Interviewer: The target is a DUF952 domain-containing protein from the Terrabacteria group, possibly a single domain of it: METYHRESAAAREAGITYHLVPVPVWEAAKSTEWYTPEAYEADGFIHCTNGIDQLVDVATMFYVADDREFRVLVLDVSSINSDIRYDDDGQLFPHIYGPLNTSAVVGEFAVSRLDDGTFLSINR

The starting design is a 73-residue minibinder: RSFREEFRKFEKFLERLIAFLSKHKKMSEILEFAREMLAEFEKDDPDDPDDPFSLPFFISLRDEILKYLRPII

A model of the two together, with the target as the first chain:
Amino acid sequence: METYHRESAAAREAGITYHLVPVPVWEAAKSTEWYTPEAYEADGFIHCTNGIDQLVDVATMFYVADDREFRVLVLDVSSINSDIRYDDDGQLFPHIYGPLNTSAVVGEFAVSRLDDGTFLSINR
Amino acid sequence: RSFREEFRKFEKFLERLIAFLSKHKKMSEILEFAREMLAEFEKDDPDDPDDPFSLPFFISLRDEILKYLRPII
């Protein structure tokens, strides 16, 4: 609990959030103006997470069996054109209600994994 | 054949779920349910393959839990 809230406060203070995406999906989309993730139609929003330790725990929960390579995108919140909301009490999971303008992506990095599919944080 | 492997995968899923939920106060009902499920799961003999209904039930339950969590995260 303390770690996740500390990470979220740091991300919110820095004006950033994080988004996880399979490499093939991002490679296809990154040169376009707008991006939606694979599950966008079913979910109705784009998932974001305000911390790397938290993000990899979420990723392991949902994507442990998905053997594709993944990227973490660093998003500049003030640059996001679509509506972004913090629907949860802890402000841990921003939701973007609309496509993501790719101009909001200010960084990206690879995610390491164990052989069993566990996603590893670059933090401790 | 693969029952033991799938059984251990579900146990690992529950352990991951409990660890995750213990870091999120507002999910306390799900956390308590997950802890009870793990306790029941660990009391069962993983070497008793007599009831394939057990494995399909737990797989379905995992999917239901993830479906419930997805709109929150």

Where do they meet?

Designer: The binder's first and third helices cover a hydrophobic patch formed by the target's Tyr4, Val58, Met61, Phe62 and Phe93. Around it, the target's Asp43, Asp57 and Asp116 pair with positively charged binder side chains. All structures and outcomes here are model predictions, untested by experiment.

Interviewer: The first mutant changes the binder's Arg16 to Tyr and Leu17 to Ile. Arg16 lies against the target's Thr60, salt-bridges Asp116 and hydrogen-bonds Thr118; Leu17 grazes Met61.

Designer: Predicted binding is reduced, with no reliable pose. A bulky ring may fit poorly at 16, or branched isoleucine may strain the first helix.

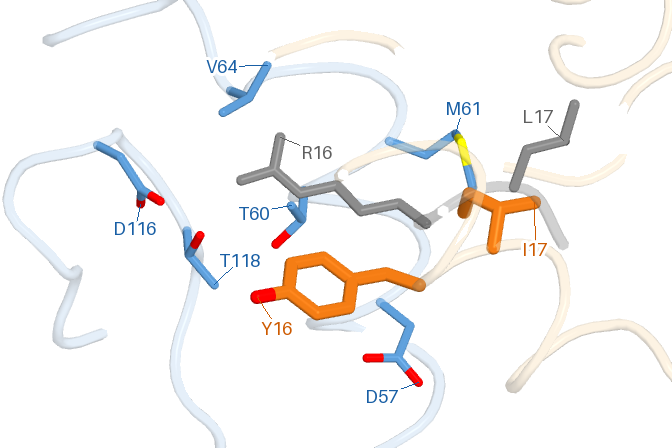
Arg16 to Tyr and Leu17 to Ile, laid onto the earlier pose near the target's Thr60, Met61 and Asp116, with old side chains gray, new ones orange and target residues blue. Throughout, dashed lines are the polar contacts of just the one model drawn; the text goes by what most predictions agree on, which may be fewer bonds.

Interviewer: What about Arg16 to Asn with Ile73 to Val? That terminal isoleucine contacts the target's Val58, Phe62 and Phe93, and its backbone hydrogen-bonds His47 and His95.

Designer: Predicted binding is essentially unchanged. Valine keeps those contacts. Asn16 only brushes the target's Thr60, while the binder's Leu69 gains Met61, so the Arg16 salt bridge appears dispensable here.

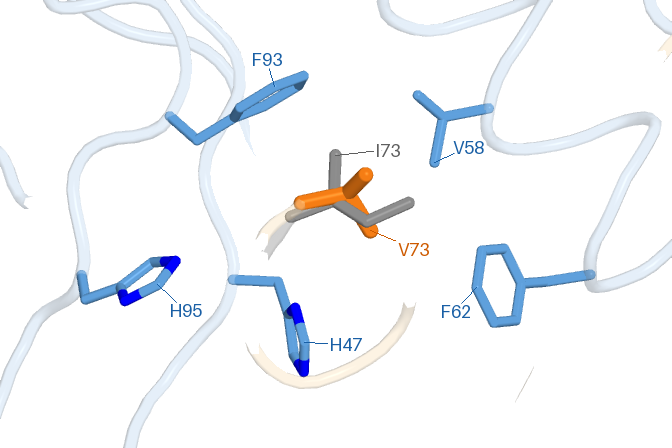
Ile73 to Val among the target's His47, Val58, Phe62, Phe93 and His95.

Interviewer: Next come Leu17 to Phe, Lys25 to Val and Pro71 to Glu. Loop residue Lys25 skims the target's Met1, and Pro71, in the third helix, skims Phe45 and His95.

Designer: This ranks worse and has no dependable placement. Such faint original contacts don't explain it.

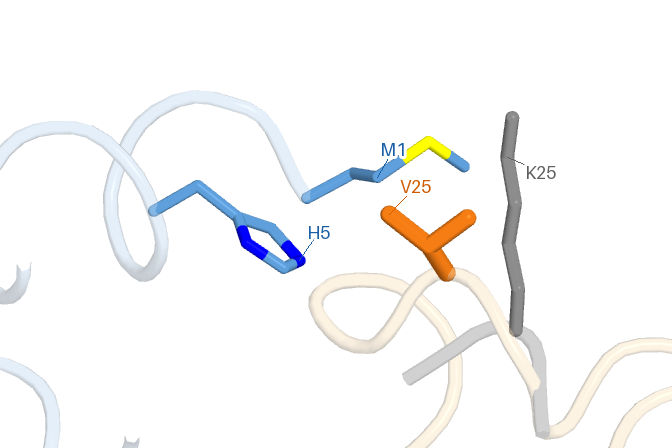
Lys25 to Val near the target's Met1 and His5.

Interviewer: And Arg8 to Lys, Glu15 to Arg and His24 to Tyr, all in the first helix? Only His24 has steady contacts, with the target's Tyr4 and Phe93.

Designer: Predicted binding is improved, making this the running best. Tyr24 keeps both partners and adds Leu92, while Lys8 and Arg15 stay off the target. The larger ring plausibly covers more hydrophobic surface, though its effect isn't isolated.

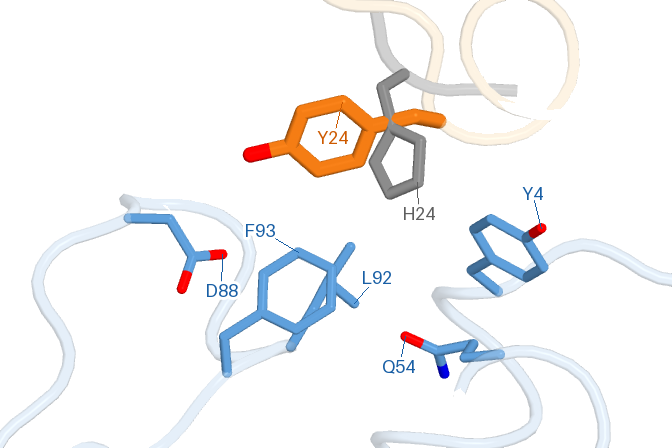
His24 to Tyr beside the target's Tyr4, Leu92 and Phe93.

Interviewer: Onto that go Lys26 to Asn, Arg70 to Phe, Pro71 to Met and Ile72 to Ser. Lys26 pairs with the target's Asp89; Arg70 pairs with Asp43 and leans on Phe62. Ile72, like Pro71, makes only glancing contact.

Designer: The mutant is predicted to bind more weakly. Phe70 adds the target's His47, but both salt bridges vanish, and the binder's Arg16 loses Thr60 and Thr118. An uncharged ring is probably a poor partner for Asp43.

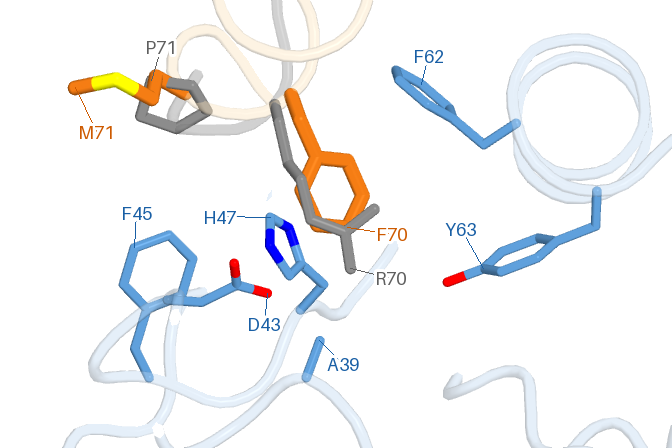
Arg70 to Phe and Pro71 to Met near the target's Asp43, Phe45, His47 and Phe62.

Interviewer: Suppose Arg16 to Asn and Ile73 to Val return, with Pro49 to Phe in a loop that has no steady target contact?

Designer: It ranks about level with the running best. Asn16 again gives up its polar partners, Phe49 finds none, and Val73 holds the hydrophobic patch, its backbone bonding to the target's His47 and His95. Both shorter side chains seem tolerated.

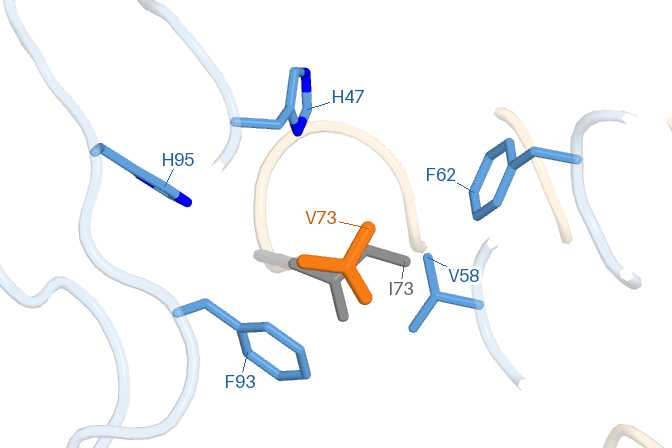
Ile73 to Val against the target's Val58, Phe62 and Phe93, near His47 and His95.

Interviewer: Now Met37 to Gln, Phe57 to Ala and Ile72 to Val. The binder's Met37 and Phe57, in the second and third helices, don't engage the target; Ile72 brushes its Phe93 and His95.

Designer: The result is inferior by the score, despite the same contacts at these positions. Losing hydrophobic bulk may loosen the binder's own fold.

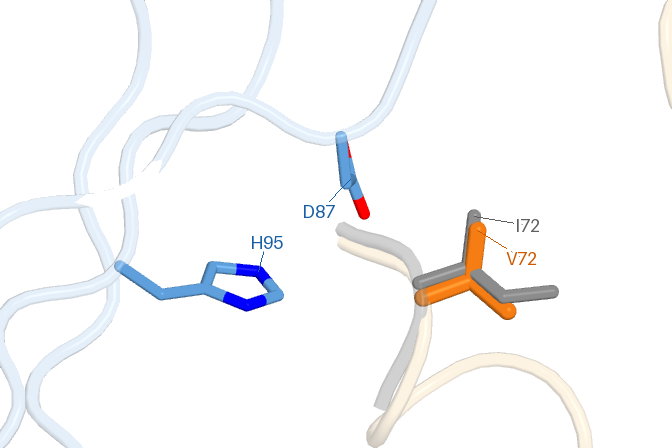
Ile72 to Val near the target's Asp87 and His95.

Interviewer: How about Lys23 to Met and Tyr24 to Leu? Lys23 touches the target's Tyr4 and salt-bridges Asp57; Tyr24 covers Tyr4, Leu92 and Phe93.

Designer: Together they are predicted to impair binding. Met23 reaches the target's Met1 but cannot pair with Asp57, and Leu24 loses Leu92. Either loss could be responsible.

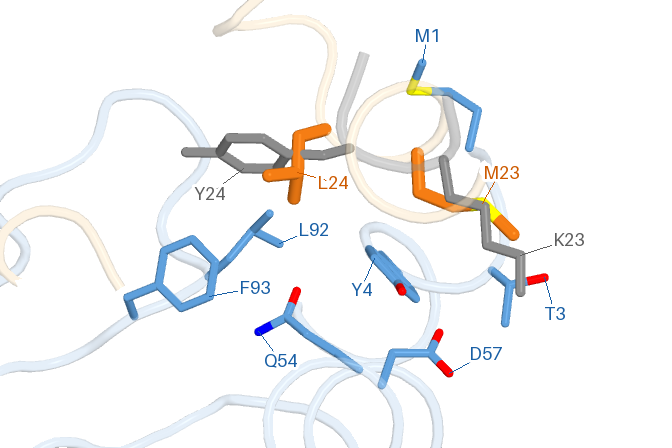
Lys23 to Met and Tyr24 to Leu near the target's Met1, Tyr4, Asp57, Leu92 and Phe93.

Interviewer: Take Leu17 to Phe, Phe20 to Gln, Leu66 to Arg and Arg70 to Gln. Phe20 rests on the target's Tyr4, Val58 and Met61, and Leu66 on Met61 and Phe62.

Designer: Predicted binding is sharply reduced, and the pose is uncertain. Polar groups on the hydrophobic patch would be costly to bury, and Gln70 lacks the charge to match the target's Asp43. The edits' separate shares are unknown.

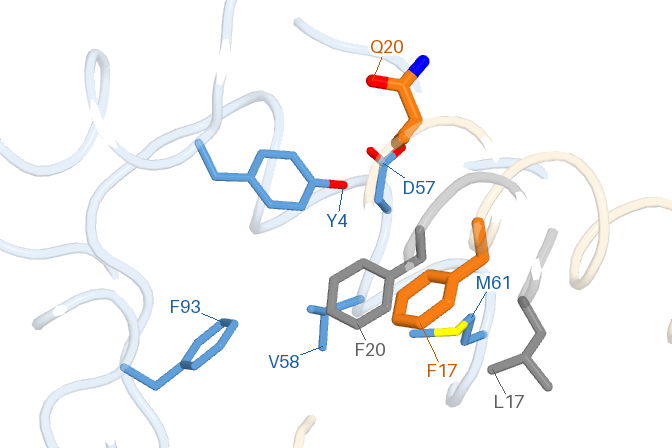
Phe20 to Gln and Leu17 to Phe, laid onto the earlier pose near the target's Tyr4, Val58 and Met61.

Interviewer: Then Arg16 to His, at the target's Asp116, with Leu69 to Gly, where leucine lightly touches its Phe62?

Designer: That ranks far worse, without a trustworthy pose. Since Asn16 is tolerated, the missing salt bridge seems an insufficient explanation. Glycine may destabilize the third helix, or the histidine ring may fit badly.

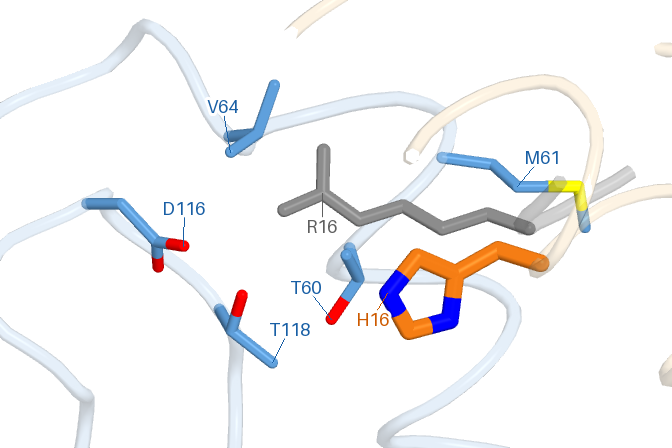
Arg16 to His near the target's Thr60, Asp116 and Thr118.

Interviewer: What of Leu17 to Val and Pro71 to Leu, which sit at the edge of the target's Met61 and Phe45, respectively?

Designer: Predicted binding is reduced. Val17 presses more closely on the target's Met61, but the binder's Leu66 loses that contact, and Leu71 stays peripheral. The central packing may have shifted unfavorably.

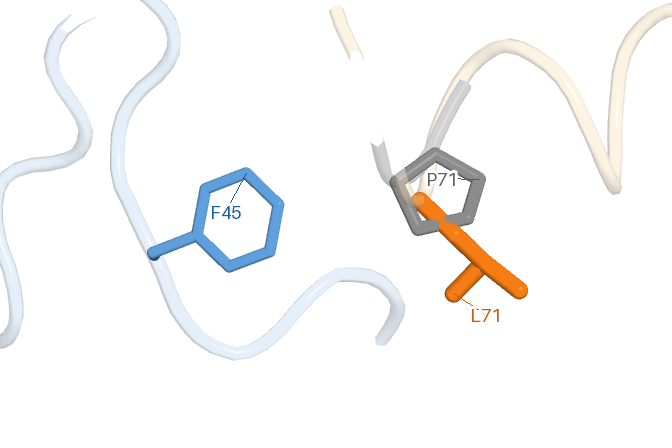
Pro71 to Leu beside the target's Phe45.

Interviewer: Another mutant combines Leu17 to Ile, Lys23 to Arg, Arg70 to Glu and Pro71 to Val. Lys23 and Arg70 are the partners of the target's Asp57 and Asp43.

Designer: It is predicted to bind far more weakly, with no convincing pose. Arg23 preserves its charge, whereas Glu70 would put an acid beside the target's Asp43. Repulsion is plausible, though the other edits may contribute.

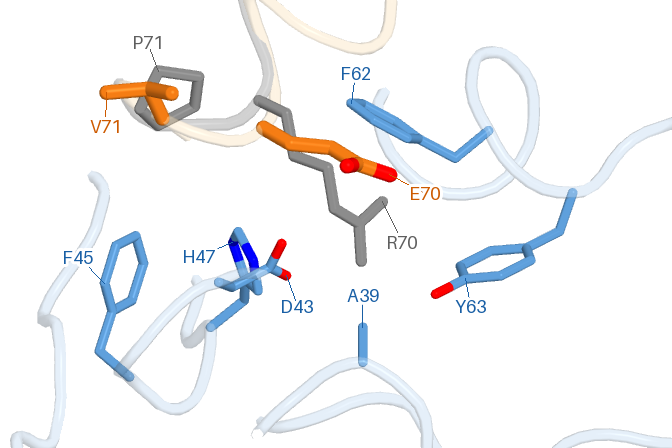
Arg70 to Glu and Pro71 to Val near the target's Asp43, Phe45 and Phe62.

Interviewer: And Leu17 to Met with Phe20 to His, both next to the target's Met61?

Designer: It is greatly inferior by the score and cannot be placed reliably. Histidine keeps a ring but is smaller and more polar. Alongside the Gln20 mutant, that suggests this spot needs hydrophobic bulk, although both also alter position 17.

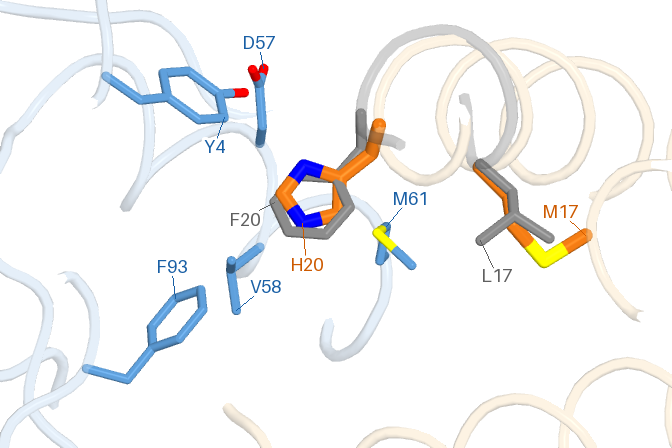
Phe20 to His and Leu17 to Met near the target's Tyr4, Val58, Met61 and Phe93.

Interviewer: Consider Lys26 to Leu with Ile73 to Val. Lys26 salt-bridges the target's Asp89, and Ile73 sits on Val58, Phe62 and Phe93.

Designer: The pair is predicted to improve binding and becomes the running best. Leu26 has no steady partner, and Val73 keeps its hydrophobic contacts but loses the backbone bond to His95. The first helix's contacts shift from the target's Tyr4 and Phe93 toward Gln54, Asp57 and Val64. Releasing the Asp89 salt bridge may permit better seating.

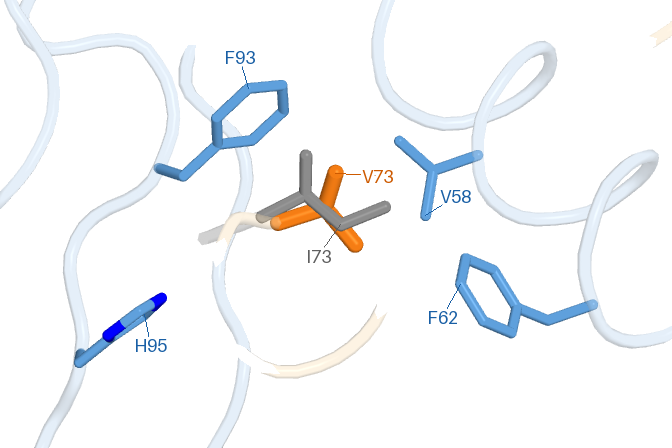
Ile73 to Val beside the target's Val58, Phe62, Phe93 and His95.

Interviewer: From there, what do Asp51 to Asn and Ile72 to Val do? Loop residue Asp51 has no steady contact, and Ile72 skims the target's Phe93 and His95.

Designer: Predicted binding hardly moves. The binder's Val73 gains a backbone bond to the target's His47, while Arg70 loses a hydrogen bond to Tyr63. Val72 looks harmless, which points to Gln37 or Ala57 in the earlier mutant containing it.

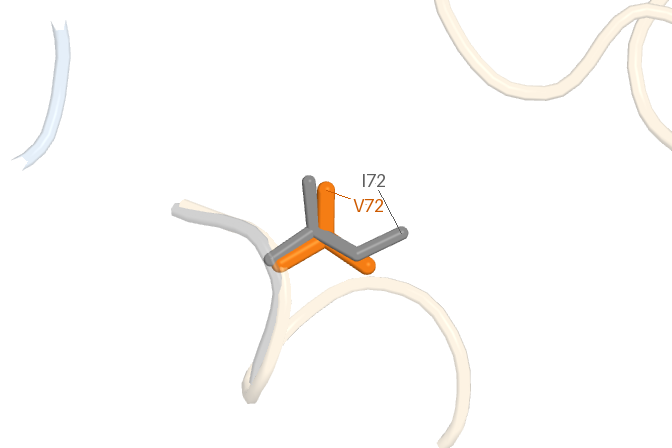
Ile72 to Val, with no target residue close enough to be drawn.

Interviewer: Next are Leu17 to Ala, Ser28 to Pro, Ile30 to Leu and Phe41 to Val. Leu17 now rests on the target's Met61; the others, in the second helix, lack steady contacts.

Designer: This ranks better and takes over as the running best. Ala17 merely grazes the target's Met61, and Arg70 loses its bond to Tyr63, so contacts don't explain the gain. Alanine favors helices and proline can suit a helix's start, so the benefit may lie in the fold.

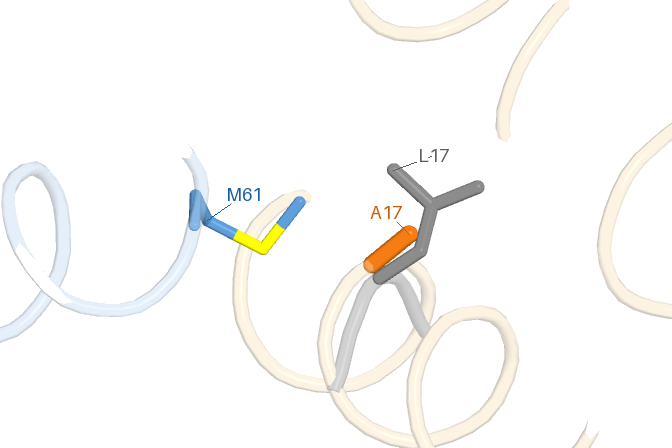
Leu17 to Ala beside the target's Met61.

Interviewer: How do Lys23 to Tyr, Tyr24 to Ile and Arg70 to Leu fare? Lys23 salt-bridges the target's Asp57, Tyr24 hydrogen-bonds it while touching Tyr4 and Gln54, and Arg70 pairs with Asp43.

Designer: Predicted binding falls steeply. Tyr23 meets the target's Met1 and Tyr4, Ile24 meets Tyr4 and Leu92, and Leu70 adds His47. Those polar bonds to Asp57 and Asp43 disappear, and hydrophobic contact apparently cannot replace them.

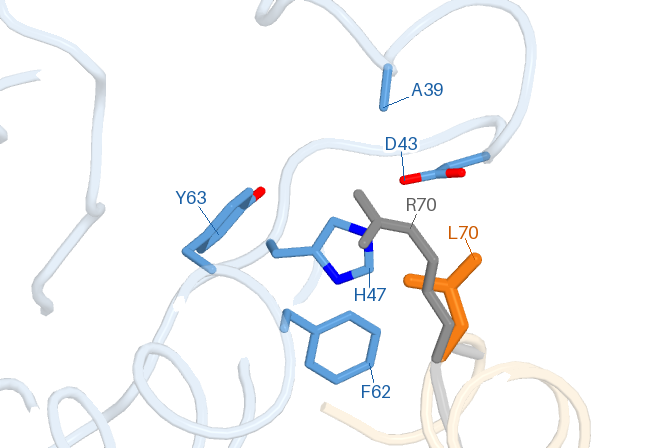
Arg70 to Leu near the target's Asp43, His47 and Phe62.

Interviewer: And Arg16 to Leu, Lys25 to Arg and Leu66 to Ile? Arg16 spans the target's Thr60, Val64, Asp116 and Thr118; Lys25 pairs with Glu2; Leu66 covers Met61 and Phe62.

Designer: The mutant ranks much worse. Arg25 keeps its salt bridge, but Leu16 retains only the target's Thr60, and Ile66 loses Met61. A nonpolar residue beside Asp116 and poorer central packing could both matter.

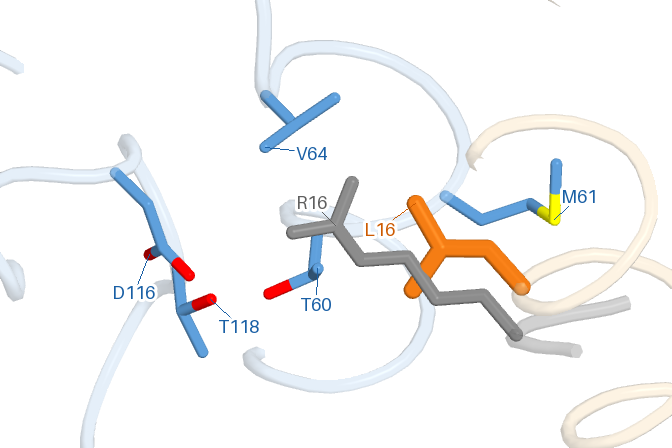
Arg16 to Leu near the target's Thr60, Val64, Asp116 and Thr118.

Interviewer: Which design is best overall?

Designer: The one carrying Arg8 to Lys, Glu15 to Arg, Leu17 to Ala, His24 to Tyr, Lys26 to Leu, Ser28 to Pro, Ile30 to Leu, Phe41 to Val and Ile73 to Val. It ranks far above the start, with a confidently predicted interface: RSFREEFKKFEKFLRRAIAFLSKYKLMPELLEFAREMLAEVEKDDPDDPDDPFSLPFFISLRDEILKYLRPIV

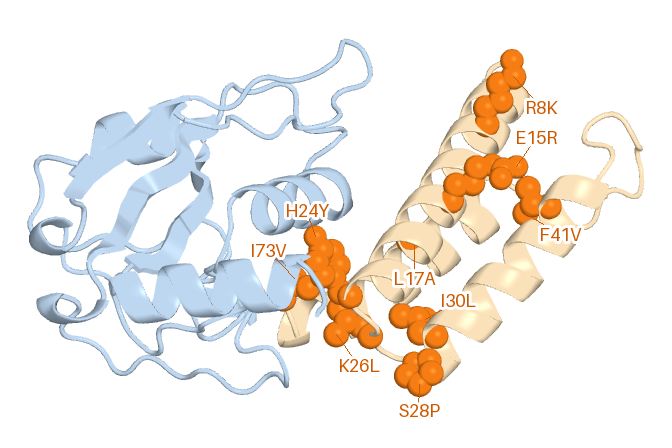
The final complex, with the target pale blue, the binder pale orange and side chains that differ from the start as orange spheres.

Interviewer: So what does this target want from a binder?

Designer: The predictions favor a hydrophobic center: the binder's Phe13, Phe20, Leu66, Leu69 and Val73 over the target's Val58, Met61, Phe62 and Phe93, with the terminal backbone bonding to His47 and His95. Tyrosine suits position 24, contacting the target's Tyr4 and hydrogen-bonding Asp57, and a small alanine is accommodated at 17.

Around the rim they favor positive charges, especially the binder's Lys23 at the target's Asp57 and Arg70 at Asp43. Lys25 pairs with the target's Glu2, and Lys12 and Arg16 with Asp116, though asparagine is tolerated at 16 and the salt bridge from 26 is expendable.

With the caveat that edits come in groups, the predictions disfavor polar side chains at 20 or 66, loss of positive charge at 23 or 70, rings or leucine at 16, glycine at 69, and stripping hydrophobic bulk from 37 and 57 together.